# Designing a Minibinder for Ribosomal Protein L7ae

The target is 50S ribosomal protein L7ae from a Bacillota bacterium, and the binder is a minibinder of 63 residues. Every structure here is computed, and each change in binding is a prediction, not a measurement.

The site poses a mixed chemical problem. Target residues Leu7, Phe10, Ala14 and Phe89 offer greasy surface, but basic side chains surround them: Arg3, Lys13, Lys16, Arg87 and Arg92. A binder must cover the greasy part while giving the positive charges suitable partners.

Target: MKRGLSLLGFAQKAGKVVSGQIGCERAIKKKRAQLVLIAGDATPNTRELFVGLCCRHAVPYRIWGRKEDLGRAIGKTPRAAVAILDRQFASRLQSLIDDFNNPGERLEEDLWR

Starting design, the first template: SPPVSRPMSFELFEALLELMTDLKARAKLYKKFKAMFKKAETPDEAAEVFLEAHDTVMEAMEQ

Predicted starting complex, target first:
């Protein structure tokens, strides 16, 4: 929520964020992404793309926030996805999202093995 | 002045404090966390100090 968006903004100031489809896809494939945030109002096609990429590359993700919120937090236009590149910021941001009492939006298939 | 660069985390902390409108509380937290940043010996330790400062400032601003 506000704490998470604030922390995302500081991660951007620290140079620890990439955003947009090309940047996030590259970061996921090269194992640089430590957490991927996918906007809740992203199109179904965009959500499926990033969920699939994160699963294939074993990258944690969360469906959280709106495109406008993610973009504003990092000083950019609306963003359907952002990737956090630093493990400490990613871990704390993931905890903030999970403490919002939102059940994990991660792929449940990993749990159904 | 000498080419002394502050750790990125301390610069982030200074920006974090600018969110606070209560100047007495800001000054109090500045002194506390400045001492903690000075004790941090690695970038990882400085990042942890920043993350604790962020939690503290956000809690203060919520109530």

In the starting model, helix 1 of the binder lays Met8, Leu12, Leu16 and Leu19 along Phe10, Lys13 and Ala14 of the target. Helix 3 supplies Phe50, Leu51, His54 and Met58, plus the acids Glu48, Asp55 and Glu62, which face target arginines.

## A47T and D55N

Both mutations lie on helix 3. Ala47 only grazes target Gln88, while Asp55 forms a salt bridge with target Arg92. A47T adds a small polar side chain; D55N removes a negative charge but keeps a similar size.

The candidate is predicted to diminish binding greatly, so the template stays. The model gives no reliable placement for either new residue. Losing the charge opposite Arg92 is a plausible cause, though the two mutations are not separated.

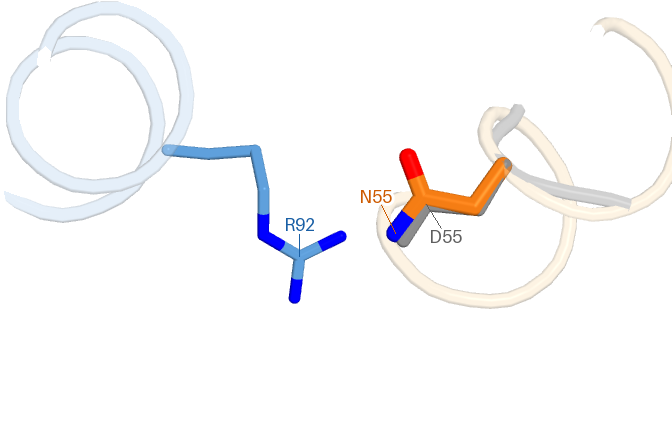
D55N, with the old side chain in gray, the new one in orange and target Arg92 in blue, laid onto the earlier design's pose. Only one of the repeated predictions is pictured each time, with dashes for its possible hydrogen bonds; the description keeps to bonds found in a majority of the models.

## M8K and A27E

Met8, on helix 1, rests against target Ala14. Ala27, on helix 2, has no steady contact with the target. M8K replaces a greasy side chain with a positive one, and A27E introduces a negative one.

This pair is computed to be highly unfavorable, and the template is kept. No dependable pose emerges. Lysine at position 8 would bring positive charge towards a region that already holds target Lys13, which may contribute.

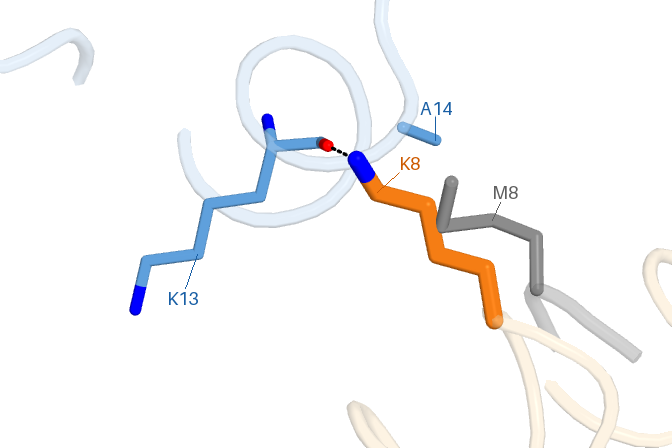
M8K beside target Lys13 and Ala14.

## F50H and L51M

These neighbors sit at the heart of helix 3. Phe50 packs against target Phe10 and Phe89. Leu51 touches Leu7, Gln88, Phe89 and Arg92, and its backbone hydrogen-bonds to Arg92. F50H brings in a smaller, more polar ring; L51M exchanges one greasy side chain for a more flexible one.

The candidate is predicted to weaken binding severely, and the template does not change. Its interface cannot be placed with confidence. Histidine is probably a poorer match for two phenylalanines, but the share due to L51M is unknown.

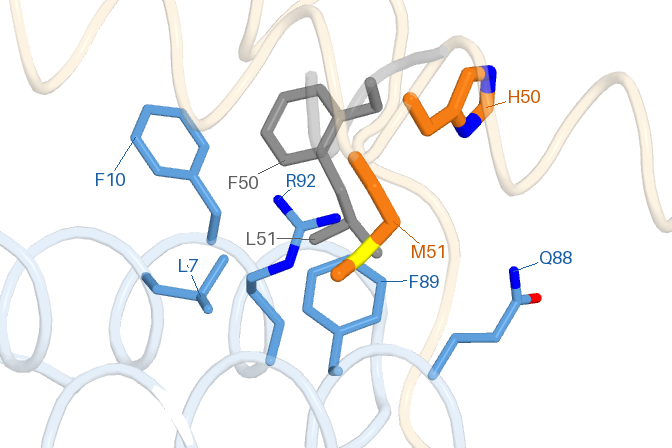
F50H and L51M near target Leu7, Phe10, Gln88, Phe89 and Arg92, laid onto the earlier design's pose.

## L16M and M58E

Leu16, on helix 1, packs on target Phe10. Met58, towards the end of helix 3, covers target Arg3 and Ser6. L16M stays greasy, whereas M58E puts an acid near an arginine.

Despite that apparent charge match, the pair is computed to be strongly unfavorable, and the same template continues. The new contacts remain unresolved, so they do not explain the loss. An acid near an arginine is evidently no guarantee of a better prediction.

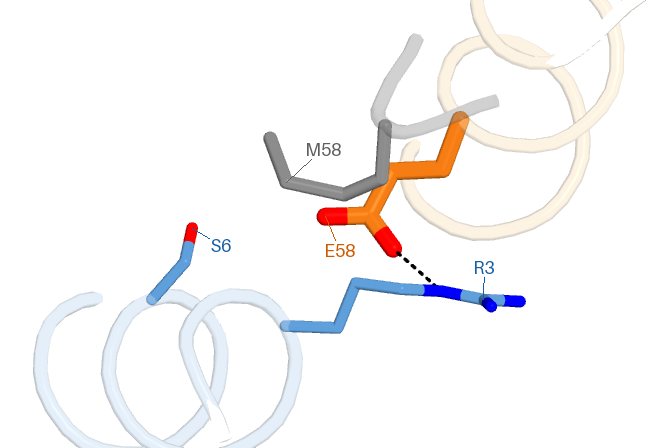
M58E beside target Arg3 and Ser6.

## L51Y and D55Q

Leu51 and Asp55 lie on helix 3, with the contacts already described: a greasy patch plus Arg92 for the first, a salt bridge to Arg92 for the second. L51Y adds a bulky aromatic ring with a hydroxyl, and D55Q gives a longer, neutral side chain.

Binding is predicted to diminish sharply, and the template holds. Neither replacement has a trustworthy position. As with D55N, a neutral residue stands where an acid faced Arg92, a likely but unisolated part of the problem.

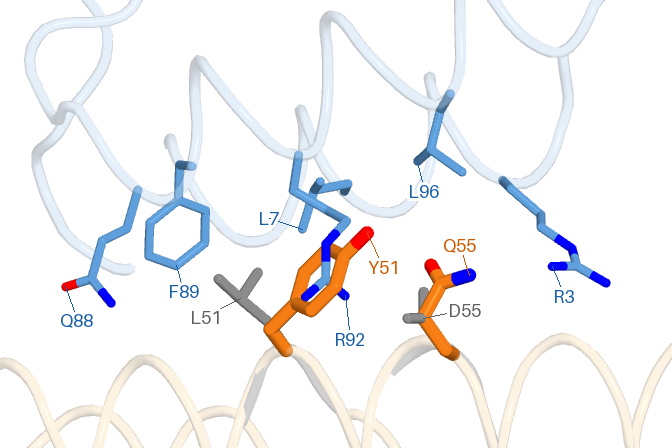
L51Y and D55Q near target Arg3, Leu7, Gln88, Phe89, Arg92 and Leu96, laid onto the earlier design's pose.

## E52K and E62R

Both mutations reverse a charge on helix 3. Glu52 comes only marginally near target Arg92, while Glu62 forms a salt bridge with target Arg3.

The candidate is computed to be very unfavorable and is not carried forward. The model finds no convincing arrangement. Positive side chains facing arginines should repel them, which fits the result, although the pair does not show which reversal matters more.

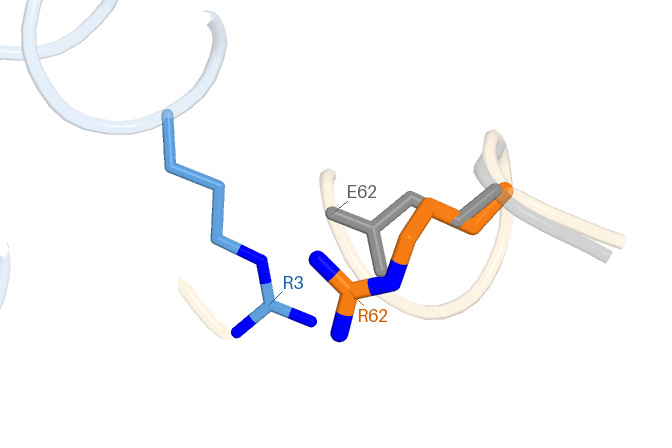
E62R beside target Arg3, laid onto the earlier design's pose.

## L51I and E59Y

L51I merely reshapes a greasy side chain at the center of helix 3. Glu59, farther along the helix, makes slight contact with target Arg3; E59Y replaces its charge with an aromatic ring.

The pair is predicted to weaken binding by a large margin, leaving the template as it was. No firm contacts can be assigned to either new residue. Losing an acid near Arg3 may hurt, but the contacts do not explain so large an effect.

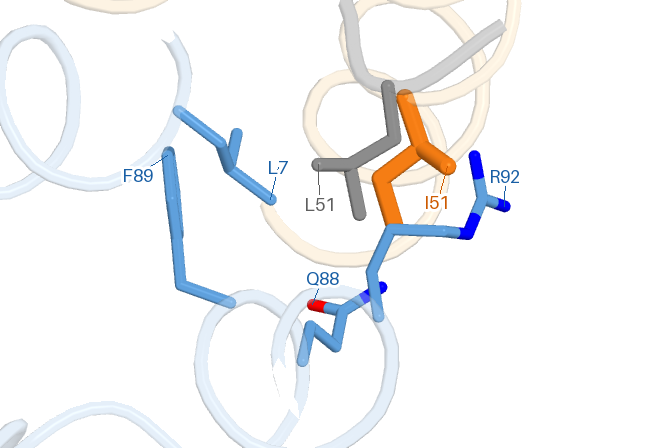
L51I near target Leu7, Gln88, Phe89 and Arg92, laid onto the earlier design's pose.

## E59D

This single mutation returns to position 59, where Glu59 hardly engages target Arg3. Aspartate keeps the negative charge on a shorter side chain.

E59D is predicted to strengthen binding plainly, and it becomes part of the template. Asp59 now forms a salt bridge with Arg3, and the neighboring Asp55 gains one to the same arginine. Leu12 gives up its packing on Phe10. The better charge pairing probably outweighs that loss.

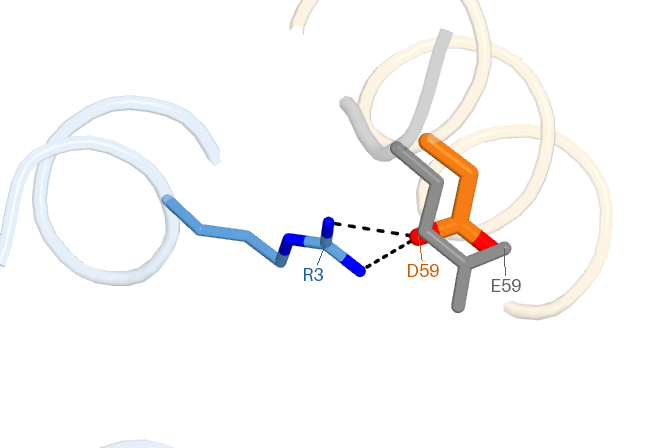
E59D beside target Arg3.

## L23E and H54F

Leu23, on helix 2, has no steady target contact. His54, on helix 3, packs on target Arg3, Ser6, Leu7 and Phe10 and hydrogen-bonds to Ser6. H54F gives up that hydrogen bond for a greasier ring.

The candidate is computed to be neutral, so the template is retained. Phe54 packs on the same four residues, and Leu12 regains Phe10, while Leu51 loses Leu7. A greasier ring may compensate for the lost hydrogen bond, though L23E could also be affecting the balance.

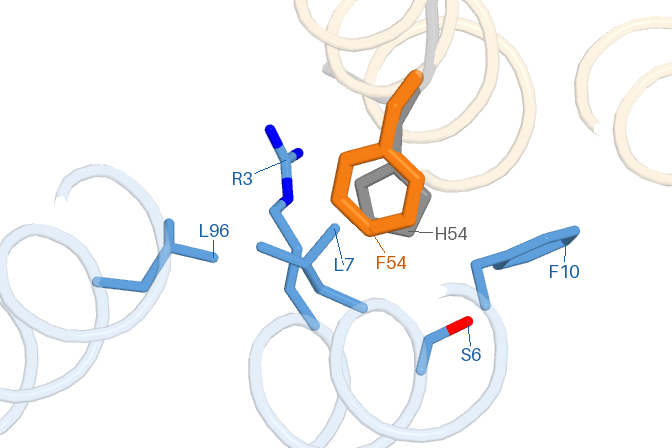
H54F near target Arg3, Ser6, Leu7, Phe10 and Leu96.

## D44Y

Asp44 sits near the start of helix 3, where it packs on target Gln88 and its backbone hydrogen-bonds to the same residue. D44Y replaces a small acid with a large aromatic side chain.

Alone, this mutation is predicted to diminish binding drastically, and the template stands. The model cannot settle the interface. Added bulk and lost negative charge are both plausible causes.

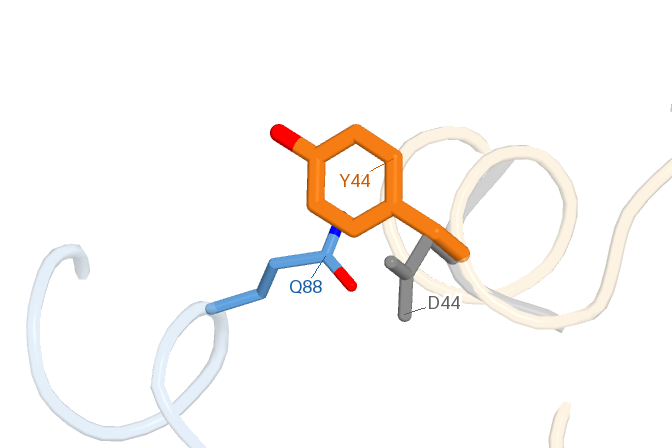
D44Y beside target Gln88, laid onto the earlier design's pose.

## D55N and D59H

In the current template, Asp55 bridges target Arg3 and Arg92, and Asp59 bridges Arg3. Both mutations remove an acid from this part of helix 3.

The pair is computed to be extremely unfavorable and is left behind. Neither new side chain has a credible placement. Removing two negative charges that face arginines is a reasonable explanation, without showing which one counts more.

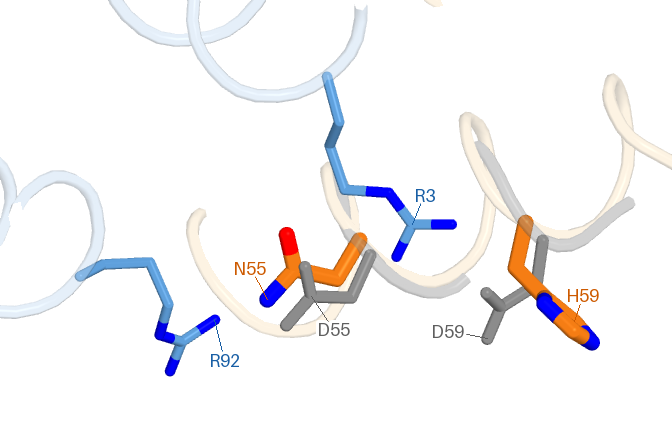
D55N and D59H near target Arg3 and Arg92, laid onto the earlier design's pose.

## S9W and H54F

Ser9, on helix 1, makes no steady target contact. S9W places a large aromatic side chain there. H54F returns, again replacing a histidine that packs on Arg3, Ser6, Leu7 and Phe10 and hydrogen-bonds to Ser6.

This candidate is predicted to boost binding greatly, and both mutations enter the template. Trp9 packs on target Gln88 and Phe89, while Phe54 keeps its predecessor's packing. The binder's N-terminal loop also engages: the Pro2 backbone hydrogen-bonds to Lys16, and Val4 packs on Lys16 and Asp86. In exchange, Asp44 loses its backbone bond to Gln88, and Leu51 lets go of Leu7 and Gln88. Since H54F accompanies a neutral result earlier, Trp9's new aromatic surface is the likelier main contributor, but S9W is never tested alone.

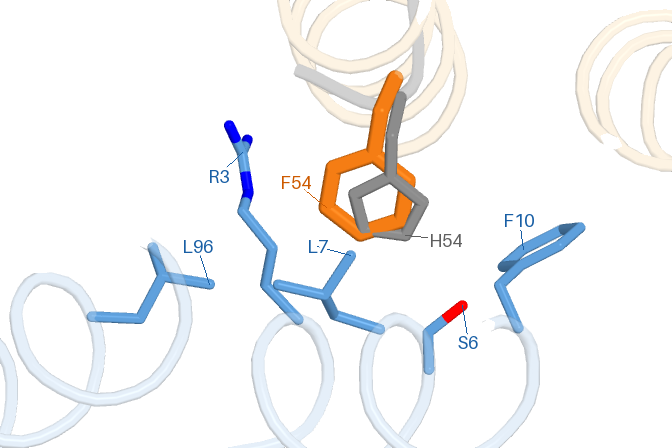
H54F near target Arg3, Ser6, Leu7, Phe10 and Leu96.

## P2L and W9R

The Pro2 backbone bonds to target Lys16, and Trp9 packs on Gln88 and Phe89. P2L changes the loop residue; W9R swaps the aromatic ring for a positive, flexible side chain.

The candidate is computed to be severely unfavorable, so the template remains. Leu2 has no steady contact, and Arg9 only skims Asp86. Val4, Leu12 and Ala15 each lose a contact too, although Asp44 and Leu51 regain some at Gln88. Loss of Trp9's aromatic packing is a likely factor.

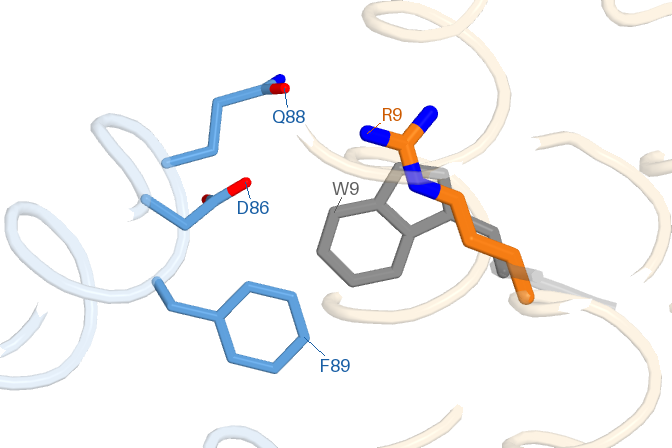
W9R near target Asp86, Gln88 and Phe89.

## D44G and D55L

In this template, Asp44 forms a salt bridge with target Arg87 and a hydrogen bond with Gln88, while Asp55 bridges Arg3 and Arg92. D44G removes the side chain, and D55L makes it greasy.

Together they are predicted to weaken binding clearly, and the template is unchanged. Gly44 has only a faint contact with Gln88, and Leu55 makes weak ones with Arg3, Arg92 and Leu96. Val4 gains contacts with Asp86 and Phe89, but Phe50 loses Phe89. The vanished salt bridges probably cost more than Val4 adds.

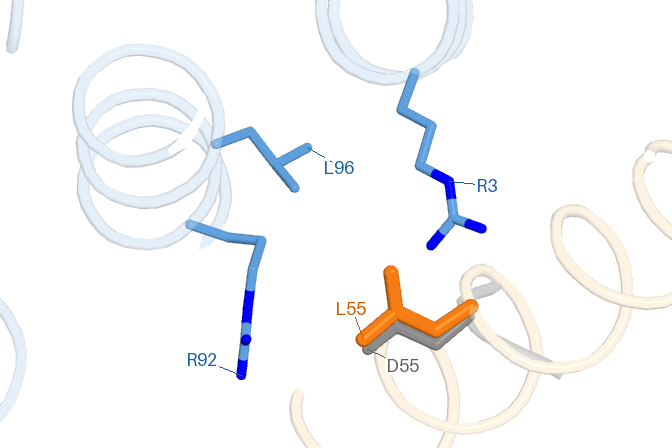
D55L near target Arg3, Arg92 and Leu96.

## A47M

Ala47, on helix 3, now packs on target Gln88. A47M offers a longer, greasy side chain at the same spot.

The mutation is computed to be unfavorable, and the template is kept. Met47 still packs on Gln88, but Trp9 loses that residue and Phe50 loses Phe89. The extra size may crowd out its neighbors.

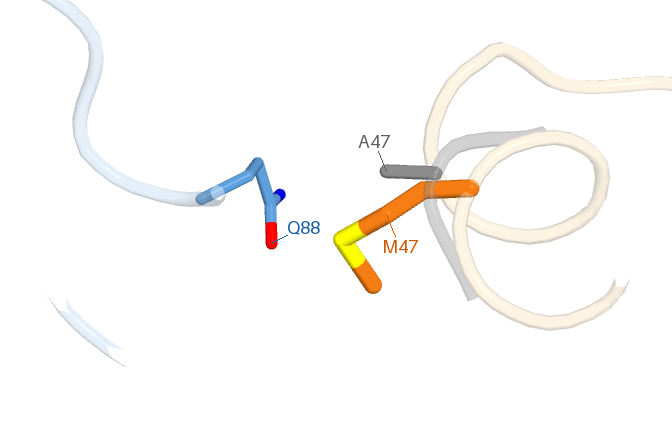
A47M beside target Gln88.

## P3K and M58V

Pro3, in the N-terminal loop, lightly contacts target Asp86; Met58, on helix 3, packs on Arg3. P3K adds a positive charge, and M58V shortens a greasy side chain.

The candidate is predicted to leave binding about level, so the template does not change. Val58 retains the packing on Arg3. Lys3 lies close to Arg87, a like charge that may cancel any benefit.

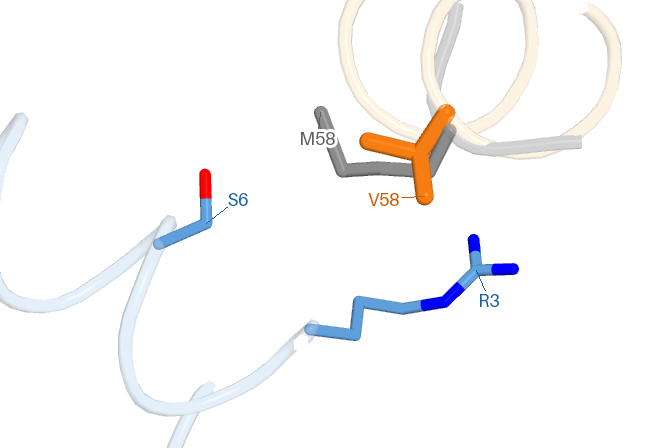
M58V near target Arg3 and Ser6.

## The final design

The overall best is the template carrying E59D, S9W and H54F. Its binding is predicted to be much stronger than the starting design's, with a confidently modelled interface.

Final design: SPPVSRPMWFELFEALLELMTDLKARAKLYKKFKAMFKKAETPDEAAEVFLEAFDTVMDAMEQ

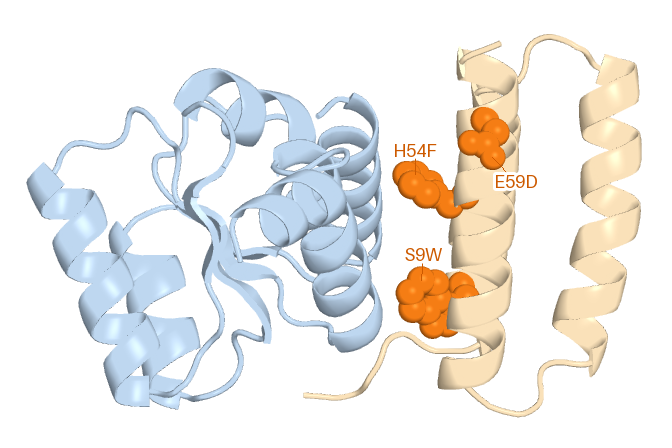
The whole complex, with the target in pale blue, the binder in pale orange and the side chains that differ from the start as orange spheres.

## What this target wants from a binder

The predictions favor acids opposite the target's arginines. Position 55 does best as aspartate: asparagine, glutamine and leucine all appear in weaker candidates, though always with a second mutation. At position 59, aspartate is favored over glutamate in a direct test. Position 44 also favors aspartate; tyrosine fails there alone, and glycine fares poorly in a pair. Glu62 is best left acidic, with the caution that its reversal is tested only alongside another.

The greasy surface calls for a well-fitted core. Phe50 and Leu51 are the safest choices at their positions, since every tested replacement belongs to a losing pair. Position 9 favors tryptophan against Gln88 and Phe89, and position 54 accepts phenylalanine. Position 47 favors small alanine, while position 58 appears to tolerate valine as well as methionine.

What to avoid is positive charge facing the arginines, neutral substitutes for the key acids, and extra bulk where helix 3 meets Gln88.